# Varying a nanobody against a plasmid stabilization protein

The target is a plasmid stabilization protein from Bacteroidota.

Target sequence: MSFVVKWTTEAKFTLNQNLDYLSKEWDVLTINNFLDRIDEVVNSIQQNPKLYPVYRKSDQVYKCVINKHITLFYRVSKSANRIDLITFWNTHQDPESLKI

Starting nanobody, numbered sequentially along its chain: EVQLLESGGGLVQPGGSLRLSCAASGVISPLSLMSWVRQAPGKGPEWVSGILVISDRTRYADSVQGRFTISRDNSKNTLYLQMNSLRAEDTAVYYCARTRFAKGGGKGRVAGILSRGQGTLVTVSS

Structure prediction before any mutation:
């Protein structure tokens, strides 16, 4: 029924980078809201993997805005019943540096 | 789901040290905040320390800052609490738990325990 979520090395790395940034401006509520939002998104795409806009149709990459600074890119592998979390992208970075 | 099993509690003199362990079975999400929560006799639960699995970023209640160290061994799926310079007021049952980040910046308040183990007793007494 629900898809298996795989956290890629890149997704873990970029999430940590964003957490480091948020921690410098430290607000516990902001951090909890960020993590809660990600939990909500992960649960939602497990139930409906194509819920959010497609980013690249050729290989089934989708994007979900986490907050005004961070977008999650993920890939749906329907045959493997798996969702790969690819990266938590900070939208203030140069778009040319986005490598999916 | 994830099952948590605490160990390492015991009787220790004031000023002594103990190391608590928490073995986790099952898959722990990288988003998990793993914590130690304690409950002294006749008191409500108090958050002690937490570690965010994905970053190993740690936080401590003011009452234990500088004396306790939380750590994790991902290869063994195990959470630790090194307790040094123990005091009588540290006497409590210590629980390993999945939690939210604590509000109040170390007031020791519990913020949303999602799951926990059965606890291990620490007694600090002469």
């Amino acid at each position: 029924m629900s898809f298996v979520v795989k956290w890629t090395t890149e997704a873990k790395f970029t999430l940590n980078q964003n957490l480091d940034y948020l921690s410098k401006e430290w607000d516990v509520l902001t951090i909890n809201n960020f993590l809660d939002r990600i939990d909500e998104v992960v649960n939602s795409i497990q139930q409906n993997p194509k819920l959010y806009p497609v980013y690249r149709k050729s290989d089934q990459v989708y994007k979900c805005v986490i907050n005004k600074h961070i977008t999650l890119f993920y890939r749906v592998s329907k045959s493997a019943n798996r969702i790969d979390l690819i990266t938590f992208w900070n939208t203030h970075q140069d778009p040319e540096s986005l490598k999916i | 789901e994830v099952q948590l099993l605490e160990s390492g509690g015991g009787l220790v003199q004031p000023g002594g040290s103990l190391r608590l362990s928490c073995a986790a079975s099952g898959v722990i999400s990288p988003l998990s905040l793993m914590s130690w929560v304690r409950q002294a006799p006749g008191k409500g639960p108090e958050w002690v320390s937490g570690i965010l699995v994905i970053s190993d970023r740690t936080r401590y209640a003011d009452s234990v800052q500088g004396r306790f160290t939380i750590s994790r061994d991902n290869s063994k799926n195990t959470l630790y609490l090194q307790m040094n310079s123990l005091r009588a007021e540290d006497t409590a049952v210590y629980y390993c738990a999945r939690t939210r980040f604590a509000k109040g910046g170390g007031k020791g308040r519990v913020a949303g325990i999602l799951s926990r183990g059965q606890g291990t007793l620490v007694t600090v007494s002469s």

Every structure and effect described here comes from a computational prediction, not a measurement.

## 1. R59E and F101L

Pairing R59E in the binder's CDR2 loop with F101L in CDR3 leaves predicted binding about the same. Leucine gives up phenylalanine's contact with target L35, but still meets target I31 and keeps the backbone hydrogen bond to N32. Position 59 has no lasting partner with either charge, while binder R57 gains contact with target L19. The starting design stays.

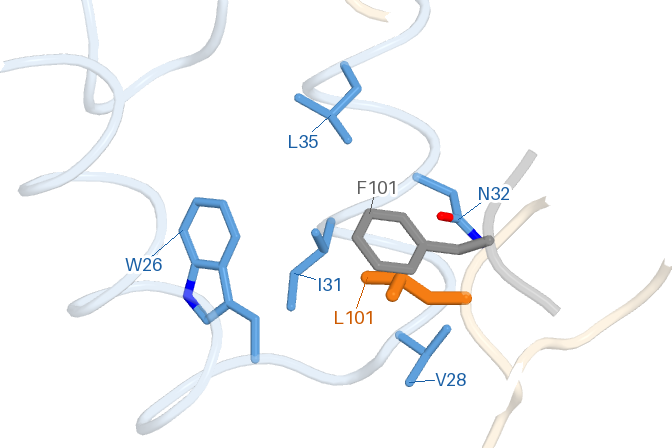
F101L near target I31, N32 and L35, with the old side chain gray, the new one orange and target residues blue. Only one of the repeated predictions is pictured each time, with dashes for its possible hydrogen bonds; the discussion ignores those that don't recur across predictions.

## 2. I54V

With I54V in CDR2, the nanobody is predicted to bind much more tightly. Isoleucine touches W7 on a target strand and K12 and L15 on a target helix. Valine, one carbon smaller, keeps only W7, and binder R57 picks up target L19.

The shorter branched side chain may let the loop settle more comfortably, though the contacts alone do not explain so large a gain. This candidate becomes the best design so far.

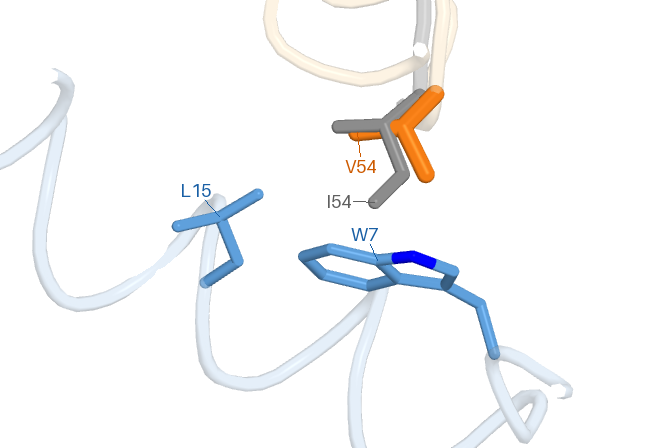
I54V beside target W7 and L15, with the old binder overlaid on the new pose.

## 3. R57Y and F101L

Together, R57Y in CDR2 and F101L in CDR3 are expected to help. Arginine lies against target N16 and L19 and forms a salt bridge with D20. Tyrosine covers all three and hydrogen bonds to D20, chemistry that suits a partly greasy, partly polar surface. Nearby, binder S55 gains contact with target K12 and a backbone hydrogen bond to N16.

Position 101 keeps its contacts, so tyrosine is the likelier cause, although this pair does not isolate it. Both mutations are carried forward alongside I54V.

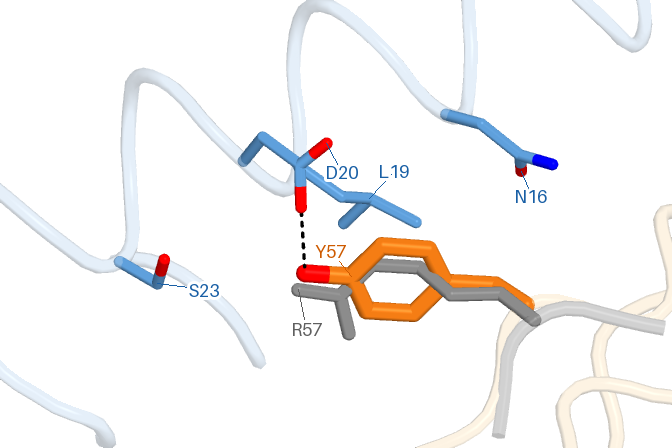
R57Y with target N16, L19, D20 and S23.

## 4. G105W

G105W in CDR3 is expected to make little difference. Neither glycine nor tryptophan holds a contact with the target, so the large ring adds nothing evident to the interface. Glycine stays.

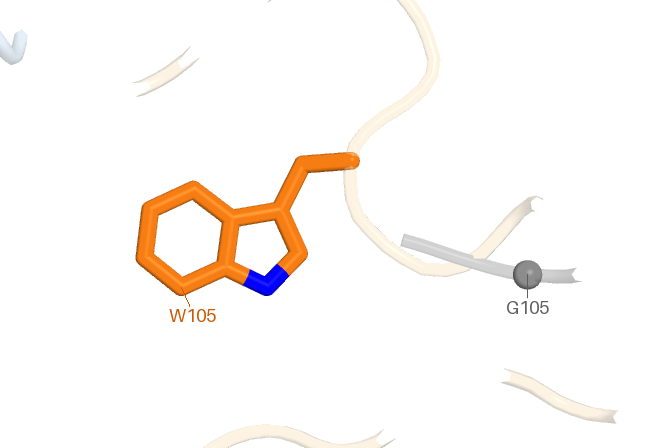
G105W, with the old binder overlaid on the new pose and no target residue close enough to draw.

## 5. L52I and G105W

Combining L52I in CDR2 with G105W leaves predicted binding essentially unchanged. Leucine 52 rests against target L15 and L35, whereas isoleucine meets L19 and L35, apparently an even trade of hydrophobic partners. The tryptophan only grazes target V28. Neither mutation is kept.

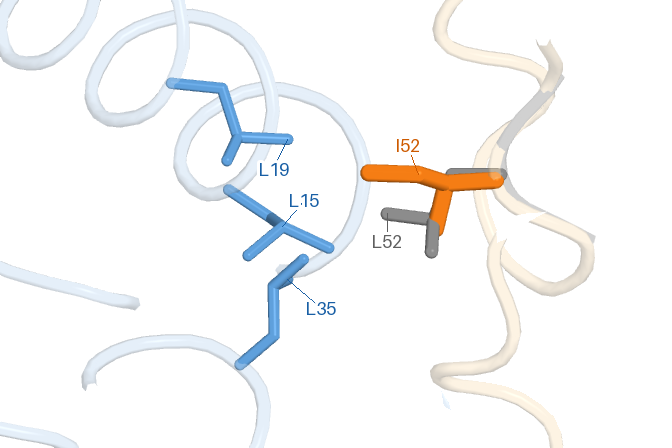
L52I among target L15, L19 and L35.

## 6. V27F and V110L

The candidate carrying V27F in CDR1 and V110L in CDR3 is predicted to bind about as tightly as the best design so far. Neither position engages the target consistently, before or after, which probably explains why the extra hydrophobic bulk goes unrewarded. Both valines remain.

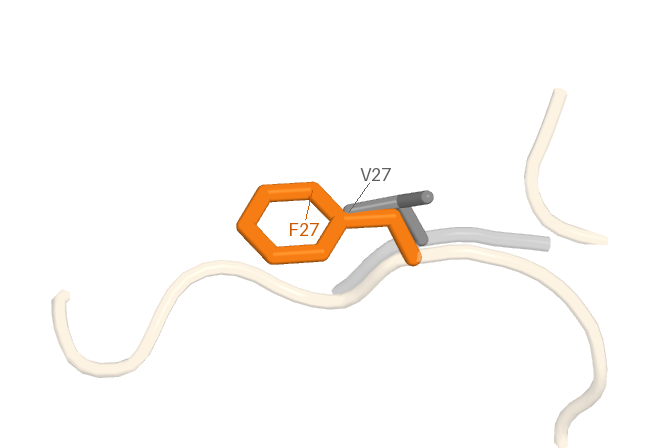
V27F, with no target residue near enough to show.

## 7. S55L and Y57T

Two CDR2 mutations, S55L and Y57T, are expected to hurt when made together. Leucine 55 touches target K12, L15 and N16, but serine's hydrogen bonds to N16 disappear. Threonine 57 retains none of tyrosine's contacts with target N16, L19 and D20, plausibly because it is too short. Either loss could be responsible, and the pair is dropped.

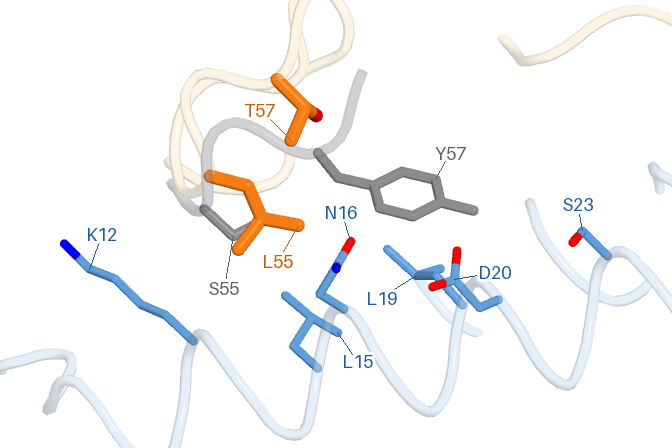
S55L and Y57T with target K12, L15, N16, L19 and D20.

## 8. V54E and L101Y

Predicted binding holds roughly level with V54E in CDR2 and L101Y in CDR3. Glutamate keeps valine's contact with target W7 and adds a salt bridge to K12. Tyrosine preserves leucine's interactions and also reaches target L35, while binder K103 gains hydrogen bonds to the target backbone at S23 and W26.

Extra contacts need not bring a net gain, perhaps because polar groups must shed water to form them. The best design so far is unchanged.

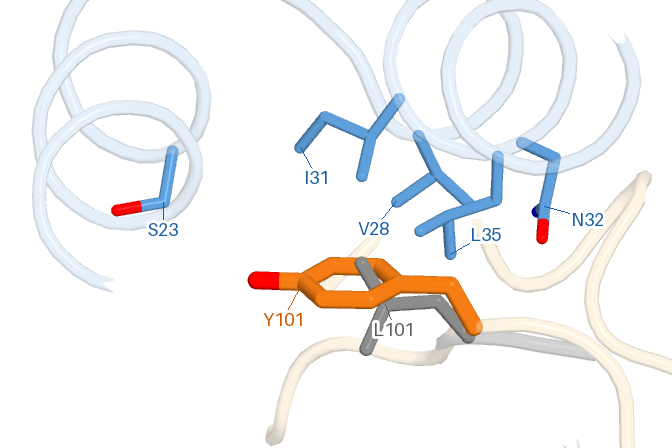
L101Y near target S23, I31, N32 and L35.

## 9. Y57R and R109G

With Y57R in CDR2 and R109G in CDR3, the nanobody is predicted to bind more weakly. Arginine 57 restores the salt bridge to target D20 and still touches N16 and L19. However, binder S55 loses its contact with target K12 and its backbone hydrogen bond to N16.

Position 109 has no stable partner in either form, so suspicion falls on the loss of tyrosine, which may help position the neighboring loop residues. Neither mutation is carried forward.

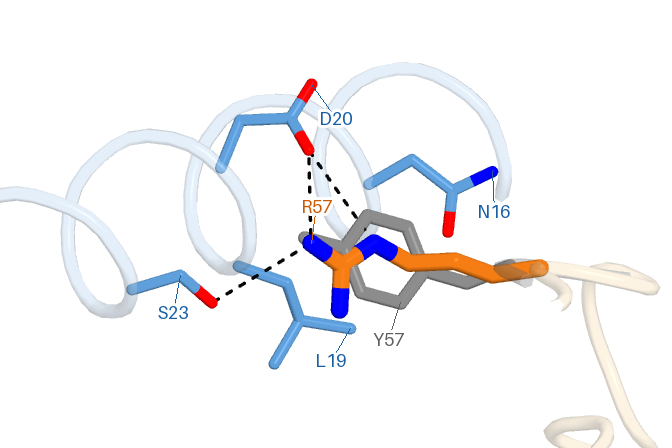
Y57R beside target N16, L19, D20 and S23.

## 10. V27F and G108Y

V27F in CDR1 plus G108Y in CDR3 is expected neither to help nor to hurt appreciably. Position 27 still finds no partner. Tyrosine 108 reaches target I31, which glycine does not, and binder R59 gains a salt bridge with target D20. The contacts do not reveal why these additions bring no benefit, and the candidate is set aside.

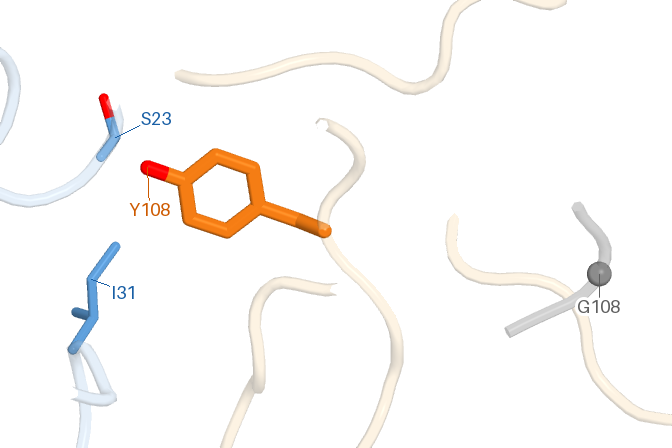
G108Y near target S23 and I31, with the old binder overlaid on the new pose.

## 11. S29Y and Y57S

Much weaker binding is predicted for S29Y in CDR1 combined with Y57S in CDR2. Serine 29 hydrogen bonds to target D39, and its replacement makes no dependable contact. At position 57, tyrosine's broad coverage of the helix shrinks to a light brush against target N16. Binder S55 also loses target K12. With interactions gone from two loops, the blame cannot be assigned to one mutation, and both are discarded.

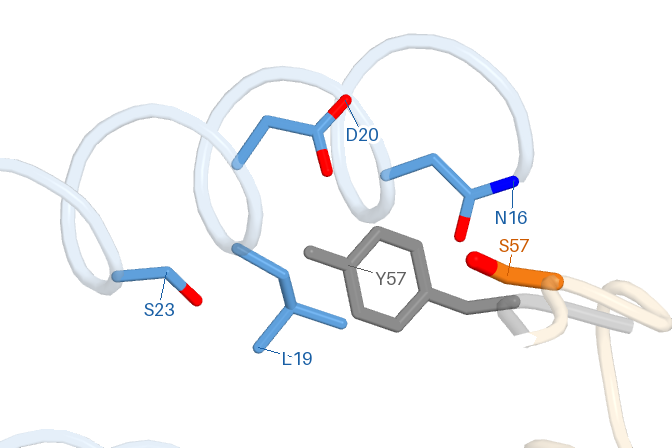
Y57S with target N16, L19, D20 and S23.

## 12. S55V and Y57R

The CDR2 pair S55V and Y57R is expected to hurt. Valine stays against target K12 and N16 but loses serine's hydrogen bonds. Arginine touches target L19, hydrogen bonds to N16 and forms a salt bridge with D20. These polar links apparently do not make up for what serine and tyrosine provide together, so S55 and Y57 stay in the binder.

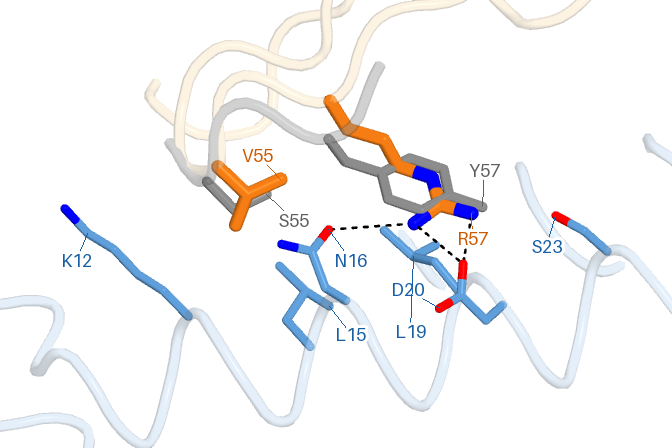
Y57R and S55V with target K12, N16, L19 and D20.

## 13. L31E and R100K

This candidate, with L31E in CDR1 and R100K in CDR3, is predicted to bind far more weakly. Leucine 31 nestles against target W7, I38 and D39. Glutamate trades I38 for target V42 and brings its negative charge close to that of D39. Lysine 100 preserves arginine's salt bridge to target D36 but loses contact with N32, while binder V54 gains target K12.

Charge repulsion at a partly hydrophobic site is a plausible cause, though R100K may contribute. Neither mutation is kept.

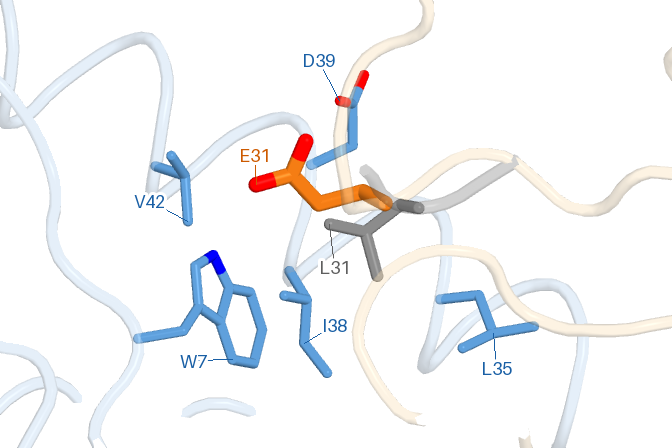
L31E among target W7, I38, D39 and V42.

## 14. L52Y

On its own, L52Y in CDR2 is expected to hurt severely. Leucine sits against target L15 and L35, but with tyrosine the binder cannot be placed reliably, so there are no new contacts to interpret. Since isoleucine is tolerated in candidate 5, a reasonable inference is that this site accepts a medium aliphatic side chain but not a large ring with a polar tip. Leucine stays.

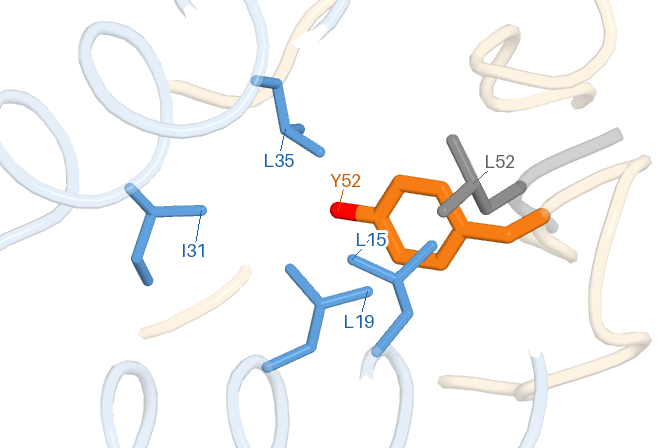
L52Y with target L15, L19, I31 and L35.

## 15. L31I and S55Y

Predicted binding weakens sharply when L31I in CDR1 accompanies S55Y in CDR2. Beforehand, leucine contacts target W7, I38 and D39, and serine touches target K12 and hydrogen bonds to N16. Afterward, the modelled complex is too uncertain to read. Altered branching at 31 or crowding at 55 could be responsible, but the two cannot be separated. The pair is dropped.

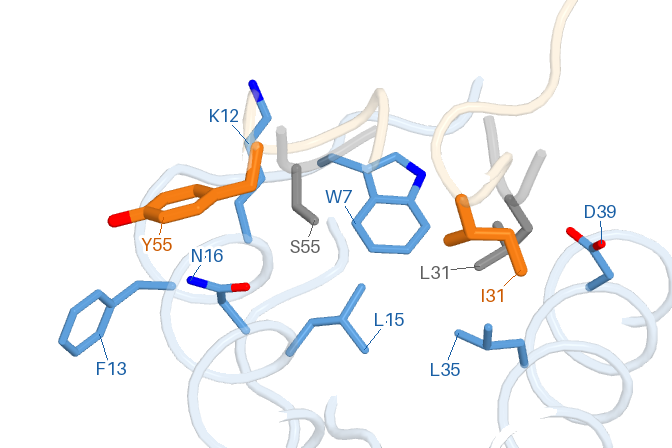
L31I and S55Y with target W7, K12, N16 and D39.

## 16. L33M

L33M in CDR1 has almost no predicted effect. Leucine touches target L35, whereas methionine makes no persistent contact, suggesting that this particular interaction contributes little. The best design so far stands.

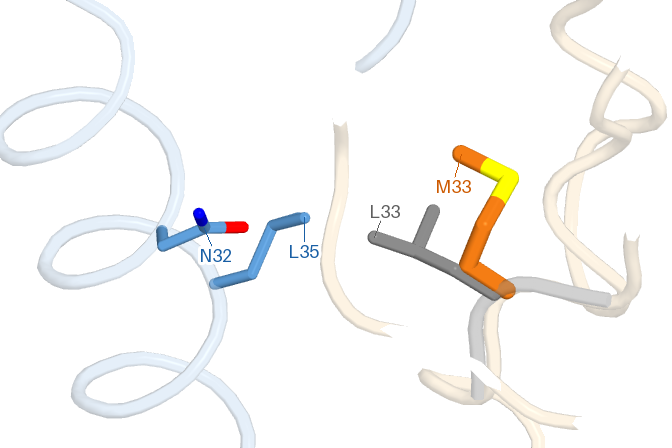
L33M near target N32 and L35.

## 17. L33V and L101F

With L33V in CDR1 and L101F in CDR3, the nanobody is predicted to bind more tightly. Valine 33 only skims target L35, which leucine contacts more fully. Phenylalanine 101 now reaches that same residue while keeping target I31 and the backbone hydrogen bond to N32. Elsewhere, binder Y57 gains a hydrogen bond to the backbone of target L19, and binder R59 and K103 meet target I31 and V28, respectively.

The smaller residue at 33 may leave room for the ring at 101, but neither mutation is tested alone. Both are kept.

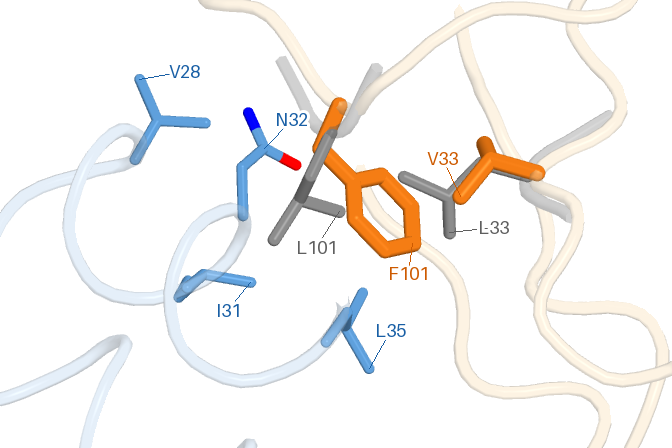
L101F and L33V with target V28, I31, N32 and L35.

## What this target wants from a binder

Candidate 17 is the best design overall and is predicted to bind much more tightly than the start. It carries L33V, I54V and R57Y, with position 101 back at its original phenylalanine.

Final sequence: EVQLLESGGGLVQPGGSLRLSCAASGVISPLSVMSWVRQAPGKGPEWVSGILVVSDYTRYADSVQGRFTISRDNSKNTLYLQMNSLRAEDTAVYYCARTRFAKGGGKGRVAGILSRGQGTLVTVSS

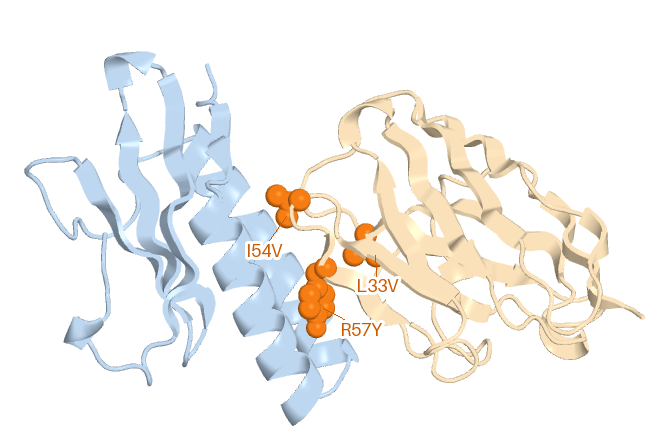
The whole final complex, with the target pale blue, the binder pale orange and side chains that differ from the start as orange spheres.

In CDR2, the predictions favor a medium aliphatic residue at 52 against target L35, and valine at 54 against target W7. Valine's advantage over isoleucine is the clearest single gain, although glutamate is tolerated there alongside L101Y. They also favor serine at 55, hydrogen bonding to target N16, and tyrosine at 57, spanning target N16, L19, D20 and S23. Both of these preferences rest on paired mutations.

In the other loops, the favored design places leucine 31 against target W7, I38 and D39, and arginine 100 in a salt bridge with target D36. Position 101 needs hydrophobic surface for target I31, as far as these candidates show, and keeps its backbone hydrogen bond to N32 as leucine, tyrosine or phenylalanine. Phenylalanine paired with valine 33 fares best.

The predictions argue against tyrosine at binder position 52 and, less directly, against a negative charge at 31, bulkier residues at 55, and short side chains or arginine at 57. Enlarging positions 27, 105, 108 or 110 brings no expected benefit. Overall, they favor side chains that match the size and polarity of their site over simply adding contacts.